# A nanobody interface with a Cu(I)-responsive transcriptional regulator

Target, the Cu(I)-responsive transcriptional regulator of Pseudohongiella nitratireducens (possibly one domain of it): MSMINIGEAARQSGVSAKMLRHYEQIGLIEPATRSDSGYRLYTPAAISTLIFIRHARDLGFSTAQISDLLHLRNDPQRASSEVKSVAEDHLQELHEQQQRLTQMISMLQEMISQCPGGNNPDCAILKKIDSMEAS

Starting nanobody: QVQLQESGGGLVQAGGSLRLSCAASGSIFIFGRLGWYRQAPGKQRELVAAILATRRTKYANSVKGRFTISRDNAANTVYLQMNSLKPEDTAVYYCNVPKIIVDGSAIDYWGQGTQVTVSS

Predicted structure:
């Protein structure tokens, strides 16, 4: 079993050393094994875990969802329905974000279409932003 | 190191209610998972309720509709509200926090337990 330092673990996993320390600090994962000199050491299994976390982040899963997925990944008695539910909840959140983005795009397109541009200080965009209701 | 302290146990008549608390010291964040287990005399420890990092809940069939698990992240505390208590709920109740070590293995932190006794 070959153990590597935090810098090499970050390179191999694509999880920055700063983010790795953050995950340990917030309790997403427990601290790594340390050398006699006090440096963090990582096994191939640790690298696999970090890669899993990175891939889940790339799909937009929240830290709480990743925590639940890690527990399910570690549980040989897991029901696939539990994993599916985490993914379905995430998909629903992504759809809501998509709807919000669509609304923002439409609003901004209307504002842009009403602004003459150029050097004139009179701008429909600024007026619209000033008059928007607080959410 | 995570240290867990249960409280709220005691003696109660059947049909009554109790609220258990599990206060944690150390780094239990909103992203932690917590479970309540119980062990009656002569029986194995069994899961009663769990609250996941996403706040989804799971309950043993024997307690569904009567028990409610909740968490207060600001207080670093998880609760178990136990209503309509029955003598068969008599047990020592333990809170548990499972943690994933970066190598993919797991470690469980347990509290000392709190006794719940339900008289008929």
């Amino acid at each position: 079993m070959s153990m590597i330092n935090i810098g090499e673990a970050a390179r191999q996993s694509g999880v920055s050393a700063k983010m790795l320390r953050h995950y340990e600090q917030i309790g997403l994962i427990e601290p790594a094994t340390r050398s006699d000199s006090g440096y963090r050491l990582y096994t191939p299994a640790a690298i696999s875990t970090l890669i899993f976390i990175r891939h889940a982040r790339d799909l937009g899963f929240s830290t709480a969802q990743i925590s639940d997925l890690l527990h399910l990944r570690n549980d040989p008695q897991r029901a696939s329905s539990e994993v599916k539910s985490v993914a379905e909840d995430h998909l629903q959140e992504l759809h809501e974000q998509q709807q919000r983005l669509t609304q923002m795009i439409s609003m901004l397109q209307e504002m842009i279409s009403q602004c003459p541009g150029g050097n004139n200080p009179d701008c429909a965009i600024l007026k619209k932003i000033d008059s928007m209701e607080a959410s | 190191q995570v240290q867990l302290q249960e409280s709220g146990g005691g003696l109660v008549q059947a049909g009554g209610s109790l609220r258990l608390s599990c206060a944690a010291s150390g780094s239990i964040f909103i992203f932690g998972r917590l479970g309540w287990y119980r062990q009656a005399p002569g029986k194995q420890r069994e899961l009663v309720a769990a609250i996941l990092a996403t706040r989804r809940t799971k309950y043993a069939n024997s307690v569904k509709g009567r028990f409610t698990i909740s968490r207060d992240n600001a207080a670093n505390t998880v609760y178990l509200q136990m209503n309509s208590l029955k003598p068969e709920d008599t047990a020592v109740y333990y809170c548990n926090v499972p943690k994933i070590i970066v190598d993919g293995s797991a470690i469980d932190y347990w509290g000392q337990g709190t006794q719940v006794t339900v008289s008929s």

The site combined helices with a loop running through target Glu30. The nanobody's CDR1 placed Phe31 against target Ile26, Thr63 and Ala64, while CDR2 lay beside target Asp68. CDR3 ran along the target loop, with binder Ile100 hydrogen-bonded to Glu30 backbone to backbone.

All structures and outcomes here were computed, so experiments might show different effects on binding. Numbering is sequential along each chain and follows no antibody scheme. Each variant carried a single nanobody substitution and was compared with the best design so far.

## CDR2 and the rim of the interface

T54L was predicted to destabilize the complex. In CDR2, Thr54 had rested against target Ala64, Gln65 and Asp68, hydrogen-bonding to Asp68 through both backbone and side chain. Leucine is bulkier and has no hydroxyl, either of which could explain why the variant had no reliable docking position.

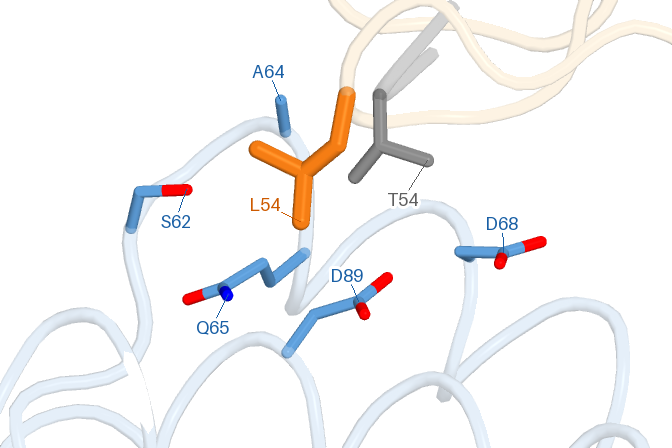
T54L near target Ala64, Gln65 and Asp68, with the old side chain in gray, the new one in orange and target residues in blue. Only one of the repeated predictions is pictured each time, with dashes for its possible hydrogen bonds; only those that persist from model to model count as bonds in the text.

Y109F was expected to hurt badly. Tyr109 in CDR3 had only grazed target Glu30, yet with phenylalanine there the nanobody could not be placed with confidence. The two side chains differ by just a hydroxyl, which may have mattered next to a carboxylate, but so faint a contact did not explain the size of the loss.

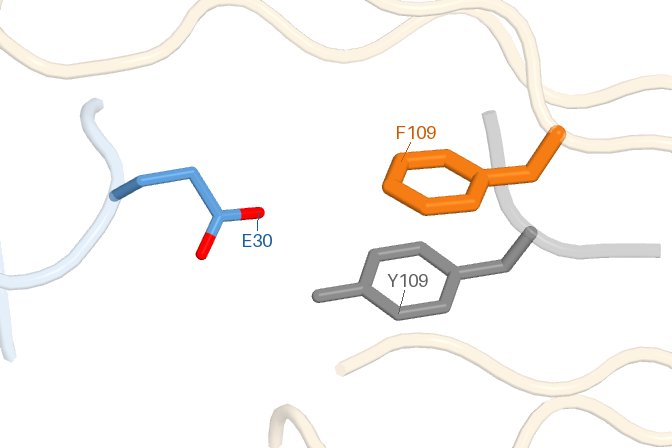
Y109F beside target Glu30.

S27T was predicted to be harmless, with no clear gain either. Ser27 in CDR1 had brushed target Ile26, and threonine brushed target Gln25 instead. This peripheral position apparently had room for an extra methyl but little use for it, and the starting design stayed in place.

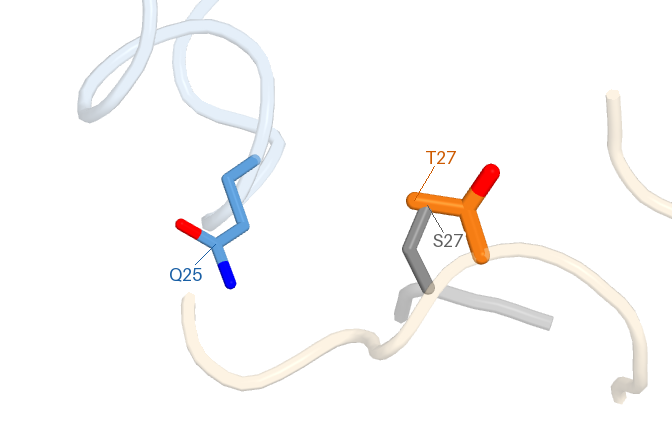
S27T beside target Gln25.

Y109D made the nanobody far less likely to bind, by the model. The light touch of Tyr109 on target Glu30 gave way to an uncertain arrangement of the chains. Aspartate may have been repelled by the glutamate, although charge could not account for the phenylalanine result. Both replacements lacked tyrosine's hydroxyl on a long, rigid ring.

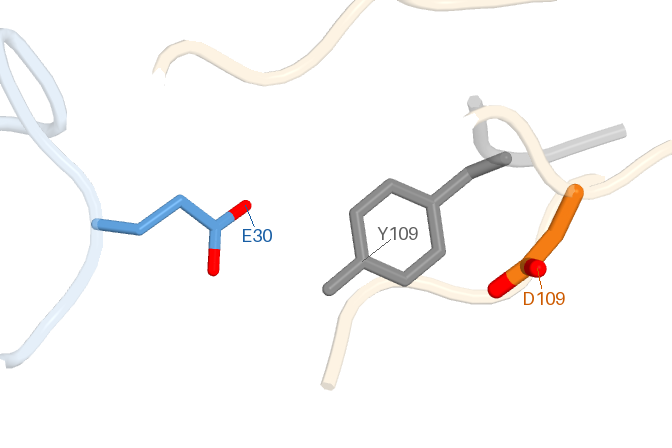
Y109D with target Glu30.

L52I was predicted to be very harmful. Leu52 in CDR2 had leaned on target Asp68, whereas its isomer yielded no dependable complex. Isoleucine branches closer to the backbone, so it may have crowded the start of the loop or failed to reach the same surface. Matching size and hydrophobicity did not make the substitution safe.

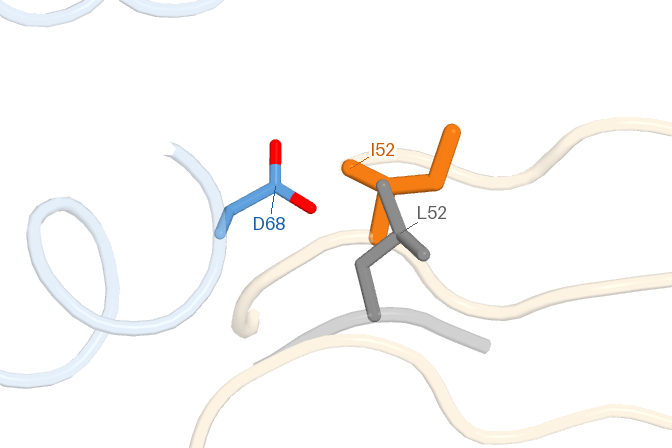
L52I next to target Asp68.

## CDR3 and its neighbouring loops

With I107D, the complex was predicted to be strongly destabilized. Ile107 in CDR3 had made no lasting contact with the target, so there was no direct interaction to lose, yet the variant's placement was unreliable. A plausible cause was the new negative charge near target Glu30.

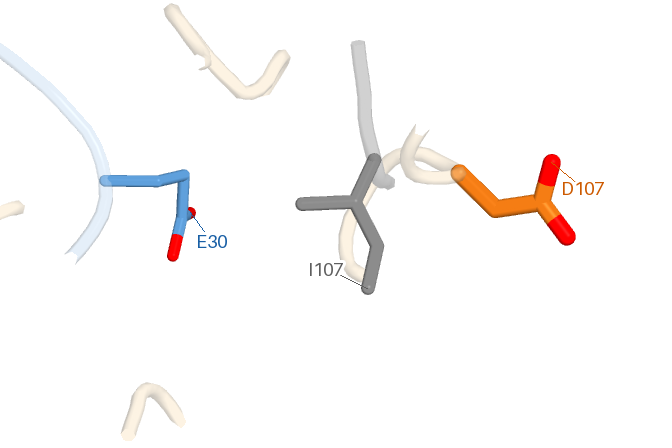
I107D in the vicinity of target Glu30.

D103F was expected to do considerable harm. Asp103, near the tip of CDR3, had lightly touched target Thr43, Ala45, Ala46 and Thr49, and phenylalanine left no convincing bound arrangement. Those slight contacts did not explain the result. Aspartate often supports tight turns, so a large hydrophobic ring may have disturbed the loop's shape.

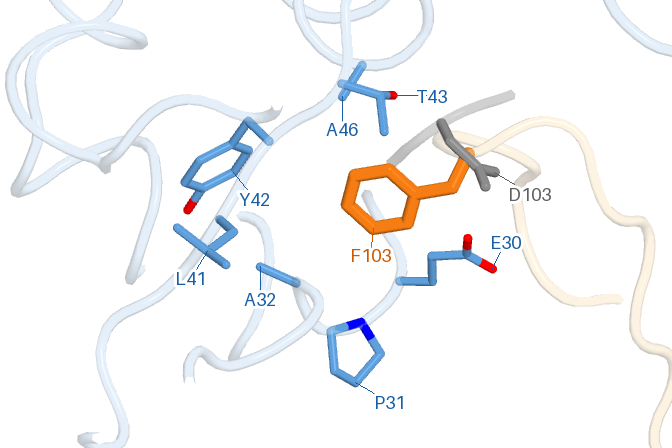
D103F among target residues including Pro31, Ala32, Tyr42, Thr43 and Ala46.

T54S left the nanobody less likely to bind, by the model. Serine retained a hydroxyl like the one Thr54 offered to target Asp68, but lacked the methyl that could fill space by target Ala64 and Gln65. Its docking was uncertain too. Together with leucine, this suggested that the position needed both threonine's hydroxyl and its compact, branched shape.

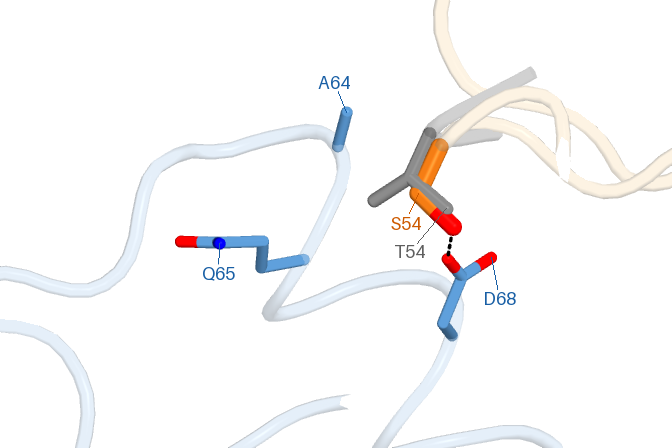
T54S facing target Ala64, Gln65 and Asp68.

I107R was predicted to stabilize the complex, and this variant became the best design so far. Where Ile107 had no steady partner, arginine formed a salt bridge with target Glu30. Elsewhere, binder Tyr109 gained a hydrogen bond to Glu30 and binder Ile30 settled against target Ile26, while binder Phe31 lost a backbone hydrogen bond to target Ser67.

The contrast with aspartate pointed to charge complementarity, with a long, positive side chain reaching an acidic partner. The new Tyr109 bond also offered a possible reason why tyrosine had been hard to replace.

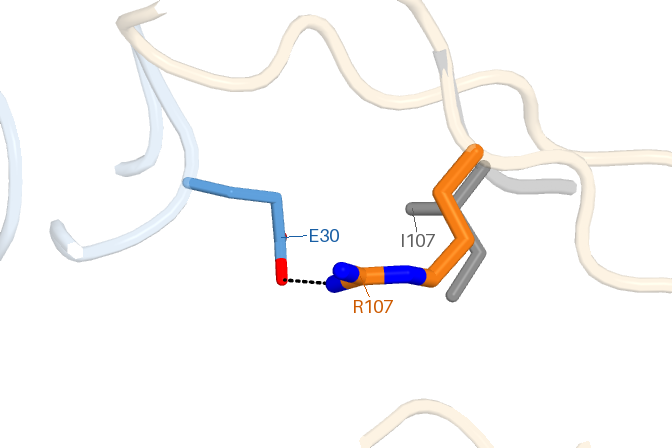
I107R with target Glu30.

G32L, made with Arg107 in place, was expected to hurt severely. Gly32 in CDR1 had just skimmed target Ser67 and His71, and the leucine variant found no credible position on the target. Glycine fits tight spaces and permits unusual backbone angles, so leucine may have blocked a close approach or strained the loop.

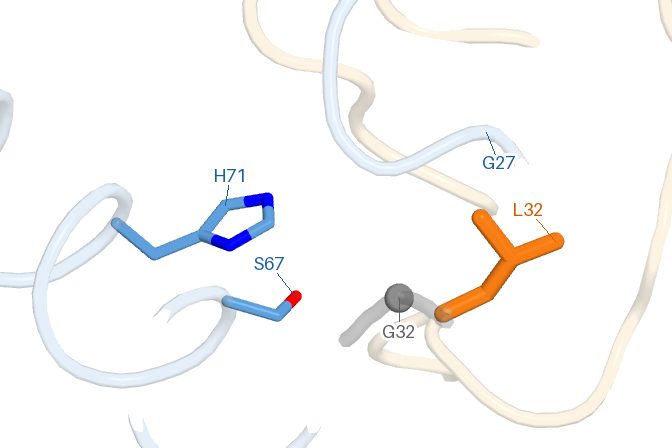
G32L near target Gly27, Ser67 and His71.

R107E made binding much less likely, by the model. It replaced the salt bridge partner of target Glu30 with another carboxylate, and confidence in the bound arrangement was lost. Both acidic residues at binder position 107 had now fared poorly, while arginine had outdone neutral isoleucine. Charge therefore seemed a better explanation than length alone.

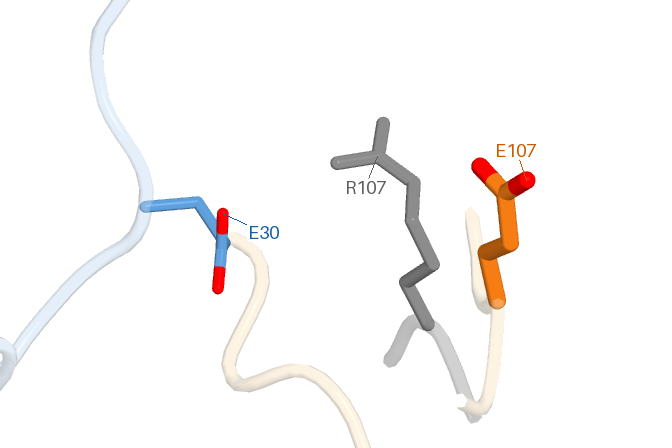
R107E beside target Glu30.

V102D was predicted to destabilize the complex greatly. Val102 in CDR3 had nestled among target Ile29, Ala32, Tyr42, Ala46 and Leu50, with a backbone hydrogen bond to target Thr49. The aspartate variant could not be docked reliably. Burying a carboxylate in this largely hydrophobic pocket would probably strip away its water without supplying a compensating charge.

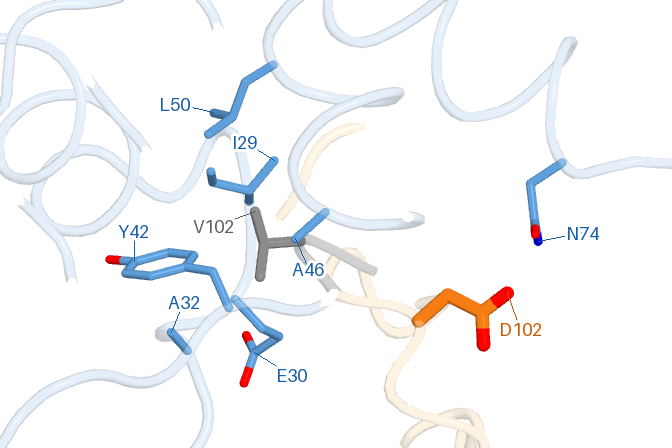
V102D laid onto the earlier design's pose, among target residues including Ile29, Ala32, Tyr42, Ala46 and Leu50.

## Polar contacts across the site

K58R was expected to help, and it joined Arg107 in the best design so far. Lys58 in CDR2 had formed a salt bridge with target Glu82, whereas arginine bridged both Glu82 and target Asp75. Its broad guanidinium group can engage carboxylates in several directions, which probably suited this acidic patch.

Nearby, binder Arg56 gained a salt bridge with target Asp68, a hydrogen bond to the backbone of target Ser85 and contact with target Val86. Binder Ile30 lost its contact with target Ile26. Some of the predicted benefit may thus have come from CDR2 settling differently.

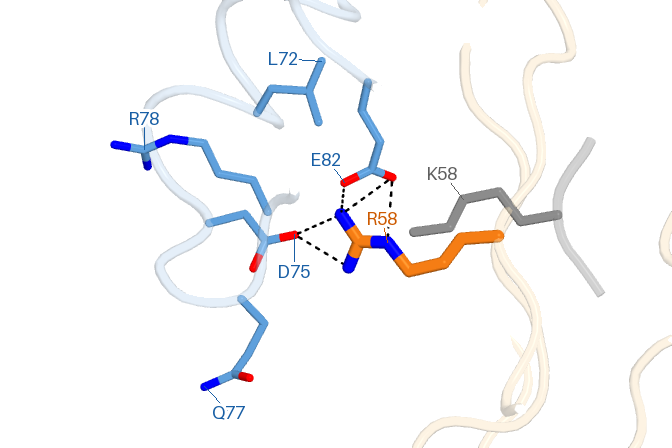
K58R near target Leu72, Asp75, Gln77, Arg78 and Glu82.

P98E made the nanobody more likely to bind, by the model, and was carried forward with both arginines. By this stage, Pro98 at the base of CDR3 had only slight contact with target His71. Glutamate lay against that histidine and hydrogen-bonded to it, which proline's side chain cannot do. Binder Phe31 also gained contacts with target Gly27, Leu28 and Ser67.

Unlike the earlier acidic substitutions, this one had a hydrogen-bond partner in the model, which may explain the difference. Removing proline's backbone constraint could also have contributed.

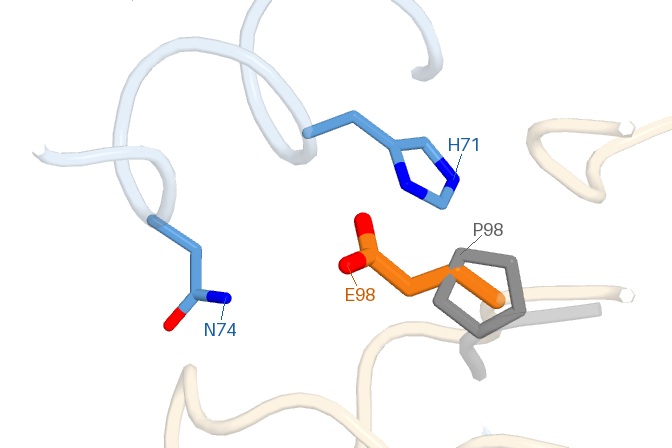
P98E beside target His71 and Asn74.

K99H was predicted to leave the complex about as stable as before. Lys99 in CDR3 had hydrogen-bonded to the backbone of target Gly27 and rested against target Glu30. Histidine kept both interactions, adding closer contact with Gly27 and a hydrogen bond to Glu30. These additions may have been offset by the loss of lysine's positive charge, and the substitution was not kept.

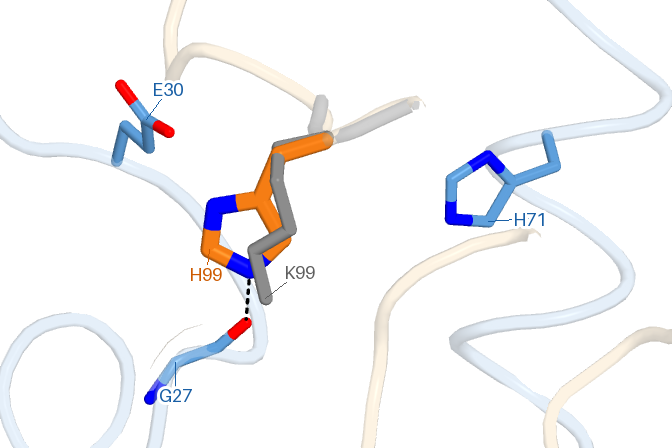
K99H with target Gly27, Glu30 and His71.

## The complex as a whole

The best design overall carried K58R+P98E+I107R. It was far more likely to bind than the starting nanobody, by the model, and its interface was predicted with confidence.

Final nanobody: QVQLQESGGGLVQAGGSLRLSCAASGSIFIFGRLGWYRQAPGKQRELVAAILATRRTRYANSVKGRFTISRDNAANTVYLQMNSLKPEDTAVYYCNVEKIIVDGSARDYWGQGTQVTVSS

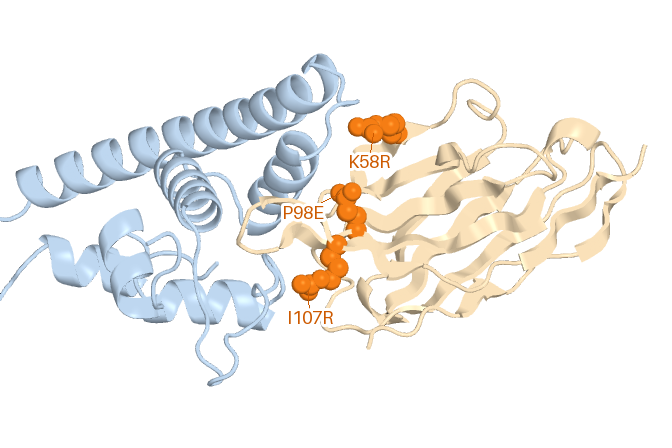
The whole final complex, with the target in pale blue, the binder in pale orange and side chains that differ from the start as orange spheres.

## What this target wants from a binder

The predictions favored a hydrophobic anchor flanked by well-matched polar groups. In CDR3, binder Val102 filled the pocket by target Ile29 and Leu50, while binder Ile100 lay against target Leu70, His71 and Asn74. Both paired their backbones with that of target Glu30. In CDR1, Phe31 covered the patch around target Ile26 and Ala64, although neither it nor binder Ile100 was varied.

Around these contacts, the predictions favored arginine at binder position 107 and tyrosine at 109 for target Glu30, arginine at 58 for target Asp75 and Glu82, and glutamate at 98 for target His71. Target Asp68 was served by binder Leu52, Thr54 and Arg56, and even close substitutes for the first two were predicted to hurt. Binder position 27 tolerated serine or threonine, and position 99 lysine or histidine.

The predictions argued against acidic side chains at binder positions 102, 107 and 109, removal of the Tyr109 hydroxyl, and bulky hydrophobic replacements for binder Gly32 or Asp103. Light contact with this target was no guarantee that a position could be changed freely.